# Substitutions in a minibinder against a condensation domain-containing protein

Target, a condensation domain-containing protein from Pseudomonadota (possibly one domain of it): MWFLAQWDGASETYHIPMALRLGGQLDIVAWQQALDTLFARHEALRSVFVSVDGQPQVRLLEADSGLPLSQHDLRGLPDADMVLERLSAGEIHTPFDLDRGPLIRASLIRLTLSLHTCFHVTPFFRDESDTGFG

Starting minibinder, 68 residues: DEEESEENLERKTLTLFDPKTGETATLTGIRNKKTGKQRLELKADGEEYVVELPPDEDEEYFFMIHAA

Structure prediction before any mutation:
Amino acid sequence: MWFLAQWDGASETYHIPMALRLGGQLDIVAWQQALDTLFARHEALRSVFVSVDGQPQVRLLEADSGLPLSQHDLRGLPDADMVLERLSAGEIHTPFDLDRGPLIRASLIRLTLSLHTCFHVTPFFRDESDTGFG
Amino acid sequence: DEEESEENLERKTLTLFDPKTGETATLTGIRNKKTGKQRLELKADGEEYVVELPPDEDEEYFFMIHAA
């Protein structure tokens, strides 16, 4: 599994979130298509874990099933910062169904101007070289 | 072309590696510090997909991707 390879035995979490803050006009259709193509081409991303008579087995989802991309539009909300924090936390804590999959998902959250600060919103990048000790 | 020099680019990359196949995939966000222009690159299996974000100070997104 690709996210299991990022695990490498030094980290004990298998929920590996990455976050990017993007500025500008994003072609969401094109981005979804790129993500779907990645999902279709790479079997490790389509793996699920099923139990057959108490025995764990790996099964593959169909190549055209798509990488789930949830979309949220927070423009015009007066409390967009709080909503963003709650959506982010919810995405992290929502369990994966390991035997139905998929074991990868993405979220795209459209914002207005409330996040102009240069604070590191991207601390959710799980840089393996920066796992709490540099 | 001078605006696209490596000194002016910020990069953030997620690398996914499958130890059984040796396959890698990367998702990279790239930001030009001088122009503010951004793009997303997704490289996998010898293929590259690029989505550019024309600058727009009023348009912002937060993108998250999670793998179990």

The site combined target strands, helices and loops. The binder's fifth strand ran between two target strands, making backbone hydrogen bonds along Ile16 to Leu22 and Leu103 to Leu111. Its other strands covered a surface that included target Met18, Leu22, Trp31, Leu38 and Arg41.

All structures and binding effects were computed with a model rather than measured. Each candidate was made from, and compared with, the best design so far, called the reference. Substitutions were always in the binder.

## 1. Proline 19 to arginine, leucine 27 to methionine

This pair was predicted to be deleterious, so the starting design remained the reference. In the binder's second strand, Leu27 had packed against target Met18 and Trp31, whereas methionine kept only Trp31. Loop residue Pro19 had no steady contact, and arginine only grazed target Met1 and Tyr14. Poorer packing or the loss of proline's rigidity could have been responsible.

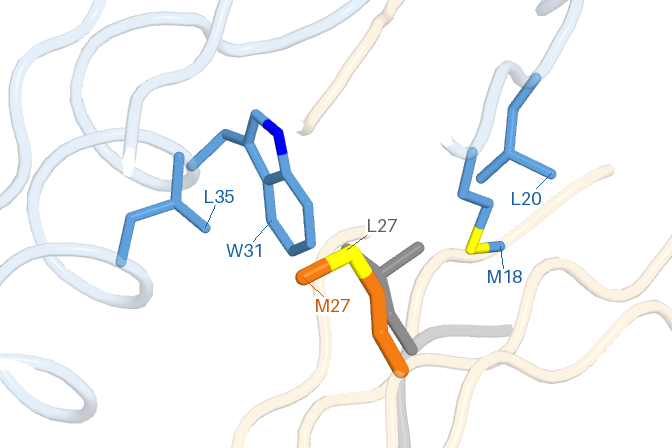
Leucine 27 (gray) to methionine (orange), with target Met18, Leu20, Trp31 and Leu35 in blue. Dashes in these pictures mark polar contacts in a single prediction; the text follows the consensus of the predictions, so the two can differ.

## 2. Aspartate 18 to serine, leucine 53 to isoleucine

The predicted effect was neutral, and neither substitution was kept. First-strand Asp18 had rested against target Trp2 and Ala44, while serine hardly reached Ala44. In the fourth strand, isoleucine lost target Gln25 but retained Leu22, Gly24 and Leu26, apparently preserving leucine's hydrophobic role.

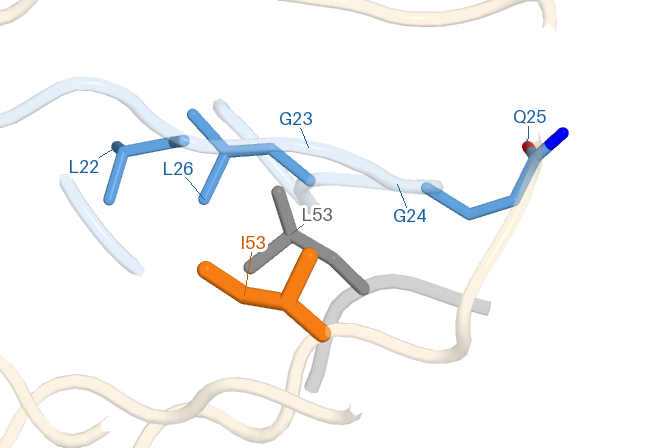
Leucine 53 to isoleucine, beside target Leu22 through Leu26.

## 3. Tyrosine 61 to aspartate

This fifth-strand substitution was predicted to be strongly deleterious and was discarded. Tyrosine had packed against target Leu26, Leu108 and Arg110. Aspartate formed a salt bridge with Arg110 and new hydrogen bonds to the target backbone, but stopped packing against Leu26, and binder Pro54 lost its hold on target Gln25. The added polar contacts probably could not repay the cost of replacing an aromatic ring with a charge among leucines.

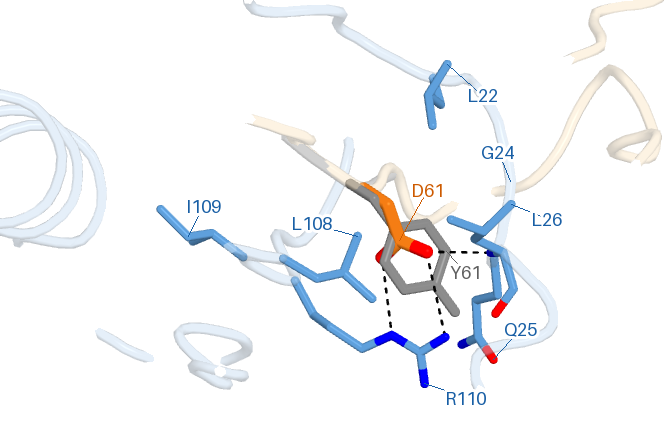
Tyrosine 61 to aspartate, with target Leu22, Leu26, Leu108 and Arg110.

## 4. Alanine 44 to isoleucine

Isoleucine here was predicted to be beneficial, and this candidate became the reference. Alanine, in the third strand, had touched only target His42. The larger, branched side chain lay instead against Thr37, Leu38 and Arg41 on the target helix. Better coverage of that surface likely outweighed two losses elsewhere: binder Leu42's contact with target Leu35, and binder Tyr61's hydrogen bond to target Arg110.

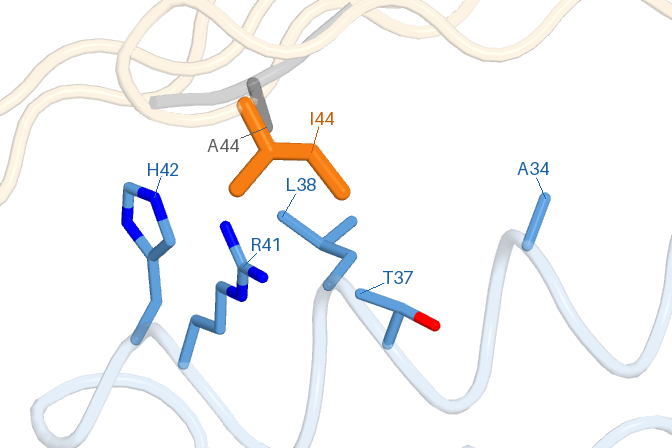
Alanine 44 to isoleucine, with target Thr37, Leu38, Arg41 and His42.

## 5. Glutamate 59 to valine

The model rated this loop substitution neutral, leaving the reference unchanged. Valine gave up the salt bridge to target Arg110 but packed against Arg110 and Gln25, and kept the backbone hydrogen bond to Gly24. Either the charge pair contributed little or the new packing made up for it.

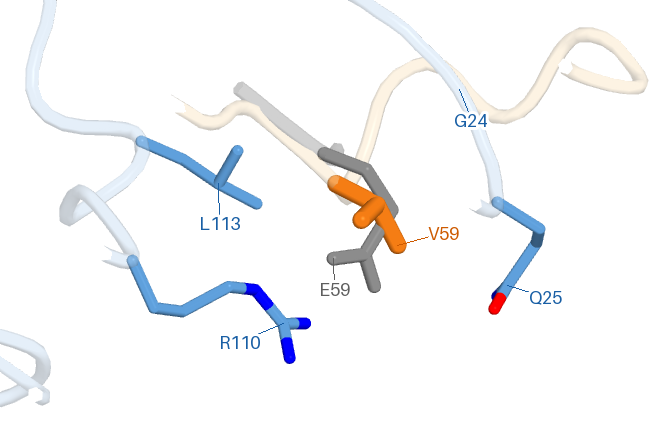
Glutamate 59 to valine, near target Gly24, Gln25 and Arg110.

## 6. Aspartate 58 to glutamate

Lengthening this acidic loop residue was predicted to be neutral, and it was not adopted. Aspartate had only brushed target Leu113, and glutamate found no lasting partner, so little was at stake.

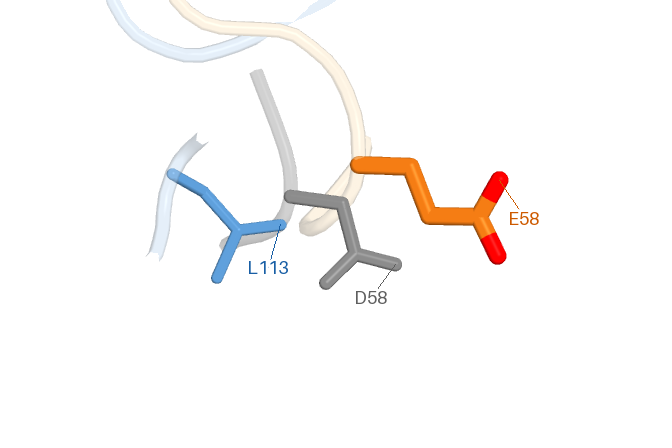
Aspartate 58 to glutamate, with target Leu113.

## 7. Glutamate 52 to proline

This candidate came out neutral in the prediction and was set aside. Both residues made only glancing contact with target Gln25. Proline often disrupts strands, but this position near the end of the fourth strand seemed to accommodate it.

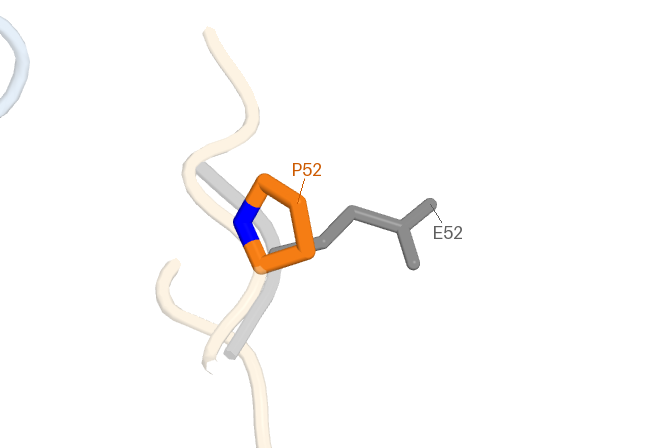
Glutamate 52 to proline, with no target residue close enough to be drawn.

## 8. Phenylalanine 63 to valine

A strongly deleterious effect was predicted, so phenylalanine stayed. From the fifth strand, its ring had reached target Trp31, Leu35, Leu69, Ala106 and Leu108. Valine kept the backbone hydrogen bond to target Leu20 but packed only against Trp31. Although valine suits strands, it presumably left much of this hydrophobic pocket empty.

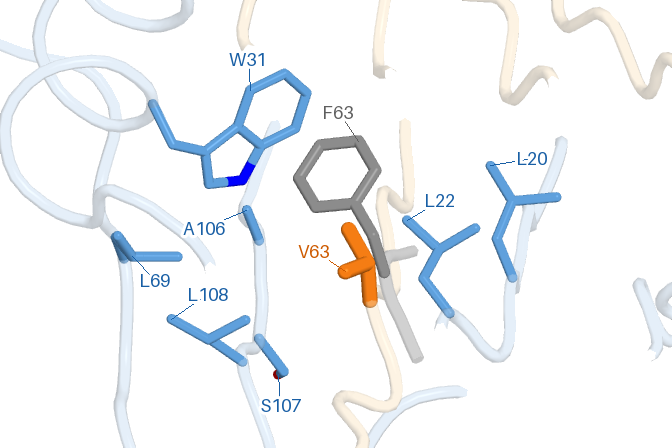
Phenylalanine 63 to valine, among target Leu20, Trp31, Leu69, Ala106 and Leu108.

## 9. Glutamine 38 to leucine, leucine 53 to aspartate

Together these were predicted to be strongly deleterious and were dropped. Third-strand Gln38 had hydrogen-bonded to the backbone of target Arg21 and Gly23, while Leu53 had covered target Leu22 and Gly24 through Leu26. The model could not place this candidate reliably, so its new contacts were unknown. Losing those hydrogen bonds and putting a charge on a hydrophobic patch were both plausible causes.

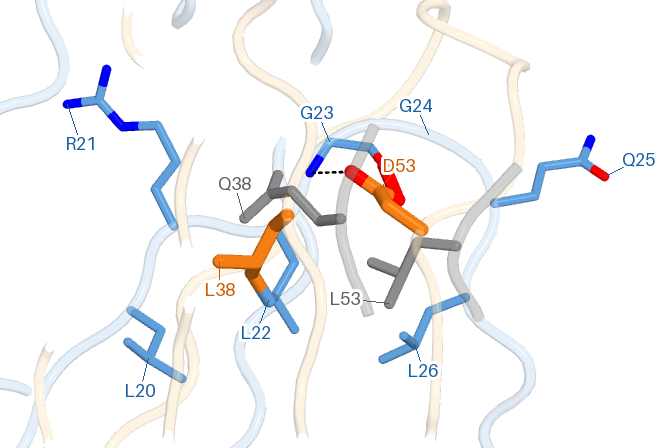
Glutamine 38 to leucine and leucine 53 to aspartate, with target Leu20 through Leu26.

## 10. Tyrosine 61 to phenylalanine, alanine 67 to glycine

The prediction for this fifth-strand pair was deleterious, and the reference stood. Phenylalanine preserved tyrosine's contacts and added target Ile28. Alanine had packed against target Ile104, whereas glycine only skimmed that residue and its surroundings. Glycine's flexibility and missing methyl group made it the likelier cause, although neither substitution was tested alone.

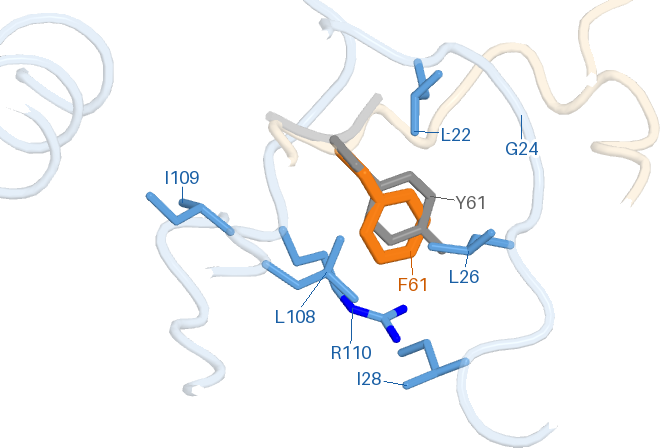
Tyrosine 61 to phenylalanine, with target Leu26, Ile28, Leu108 and Arg110.

## 11. Glutamate 47 to glutamine

Removing this fourth-strand charge was predicted to be neutral, and glutamate was retained. Its salt bridge with target Arg41 gave way to a faint contact, suggesting that the pairing added little, as is common when water competes for surface charges.

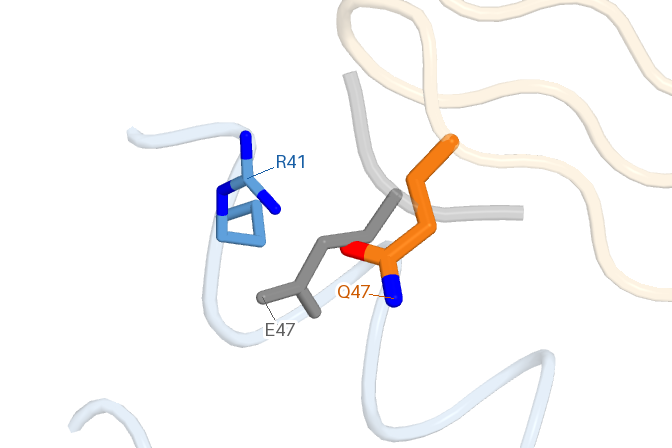
Glutamate 47 to glutamine, beside target Arg41.

## 12. Lysine 20 to isoleucine, alanine 67 to valine

The combination was predicted to be beneficial, and both substitutions joined Ile44 in the new reference. At loop position 20, a salt bridge with target Glu43 was exchanged for packing against Glu43 and Ala44. Val67 kept the contact with target Ile104 and restored a backbone hydrogen bond to Ile16 seen in the starting design. Valine's preference for strands may have steadied this end of the pairing, but either substitution could have supplied the gain.

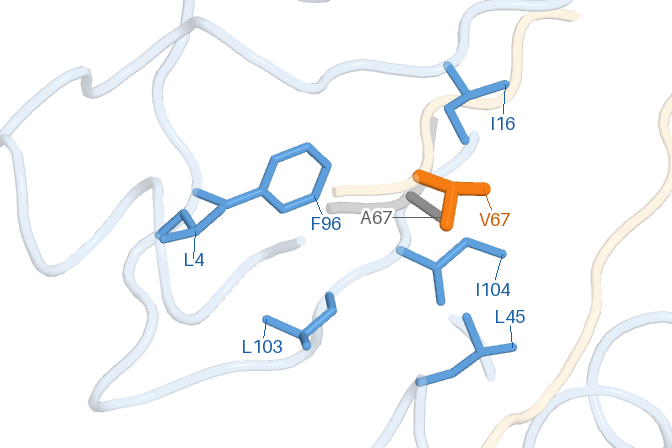
Alanine 67 to valine, with target Ile16, Phe96, Leu103 and Ile104.

## 13. Glutamate 3 to aspartate, aspartate 56 to asparagine

These loop substitutions were neutral in the model and were not carried forward. Position 3 had no stable target contact with either residue. Asn56 stayed against target Gly24 but lost aspartate's packing and hydrogen bond with Gln25, which therefore appeared dispensable.

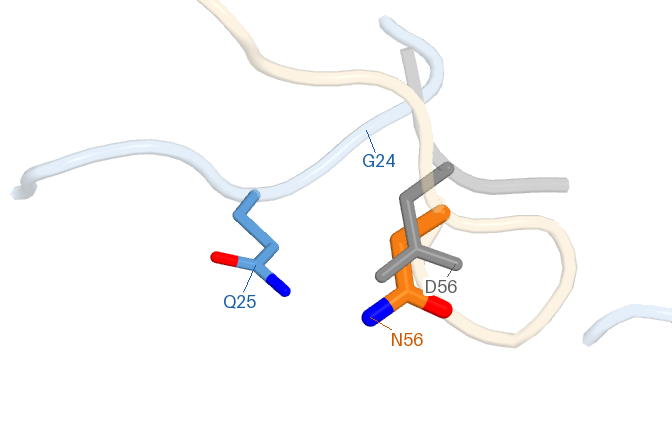
Aspartate 56 to asparagine, near target Gly24 and Gln25.

## 14. Methionine 64 to alanine

Trimming this side chain had a neutral predicted effect, and the reference kept methionine. It had lain against target Ser88 and Glu91, whereas alanine touched Ala19 and preserved the backbone hydrogen bond to Ser107. Side chains alternate faces along a strand, so this one pointed away from the pocket holding binder Phe63, toward a more polar surface where bulk seemed to matter less.

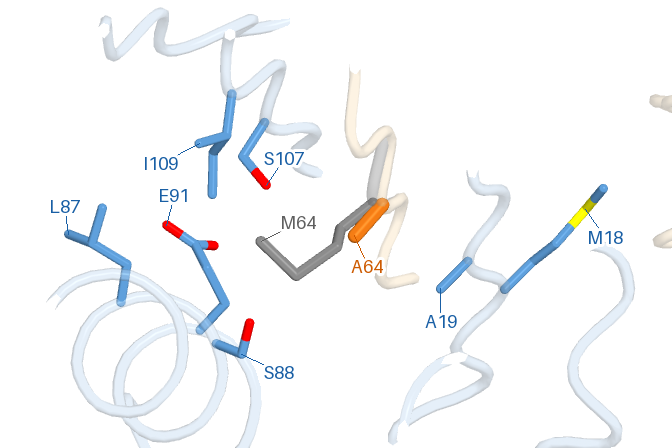
Methionine 64 to alanine, with target Ala19, Ser88, Glu91 and Ser107.

## 15. Glutamate 23 to valine

Valine at this second-strand position was predicted to be neutral and was not retained. A salt bridge to target Arg41 was replaced by a marginal contact with His42. As in candidate 11, one acidic partner of Arg41 appeared expendable, though the two were never removed together.

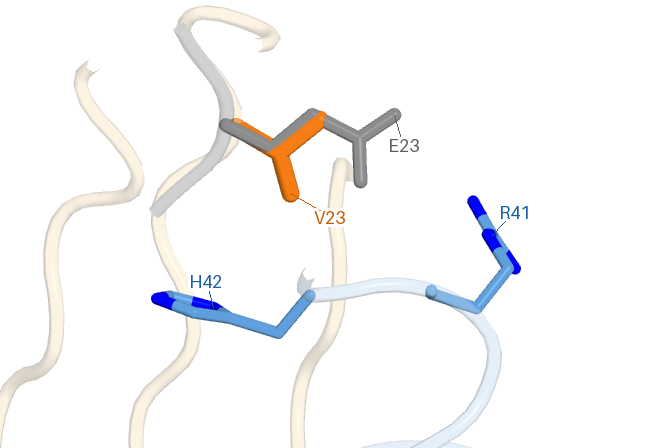
Glutamate 23 to valine, beside target Arg41 and His42.

## 16. Alanine 25 to glutamate, valine 51 to alanine

The model predicted a deleterious effect, and the pair was rejected. Second-strand Ala25 had scarcely reached target Leu38 and His42, while glutamate packed against both and hydrogen-bonded to His42. In the fourth strand, Ala51 kept target Trp31 but lost Ala30. Binder Asp18 also traded hydrogen bonds to the backbone of target Glu43 and Ala44 for one to His42. Thinner helix packing or this polar rearrangement might explain the result.

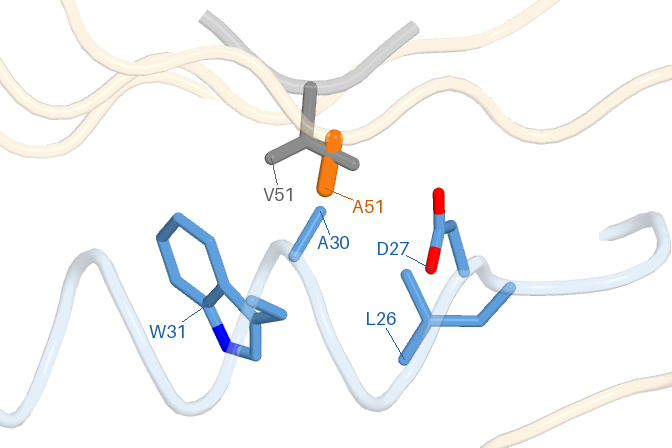
Valine 51 to alanine, with target Leu26, Asp27, Ala30 and Trp31.

## The final design and what the target favored

Candidate 12 was the best overall, with predicted binding far better than that of the starting design. It carried lysine 20 to isoleucine, alanine 44 to isoleucine and alanine 67 to valine.

Final sequence: DEEESEENLERKTLTLFDPITGETATLTGIRNKKTGKQRLELKIDGEEYVVELPPDEDEEYFFMIHVA

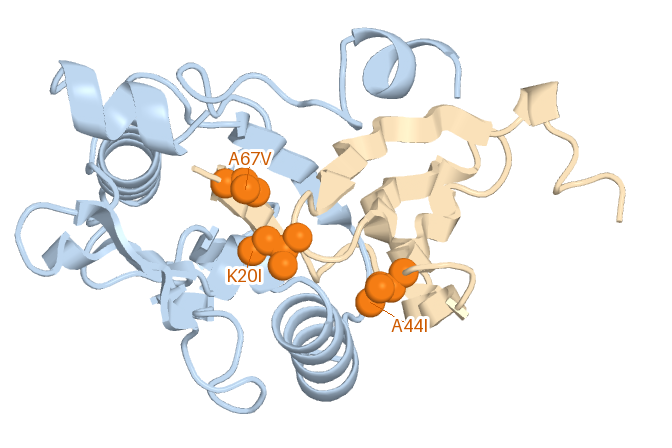
The final complex, with the target pale blue, the binder pale orange and the side chains that differ from the start as orange spheres.

The predictions favored a binder whose fifth strand paired with the target backbone on both sides and anchored itself with aromatic rings: Phe63 in the pocket by target Trp31, and Tyr61 against target Leu26 and Leu108. They also favored a branched hydrophobic residue at binder position 44, against the target helix. Binder Ile20 and Val67 were favored as a pair, and paired substitutions gave more tentative support to keeping hydrophobic Leu27 and Val51, hydrogen-bonding Gln38, and leucine or isoleucine at 53.

The model was largely indifferent to individual salt bridges from binder positions 23, 47 and 59, and to lost bulk at 64. The clearest things to avoid were a small side chain at 63 and an acidic one at 61, with aspartate at 53 and glycine at 67 also suspect.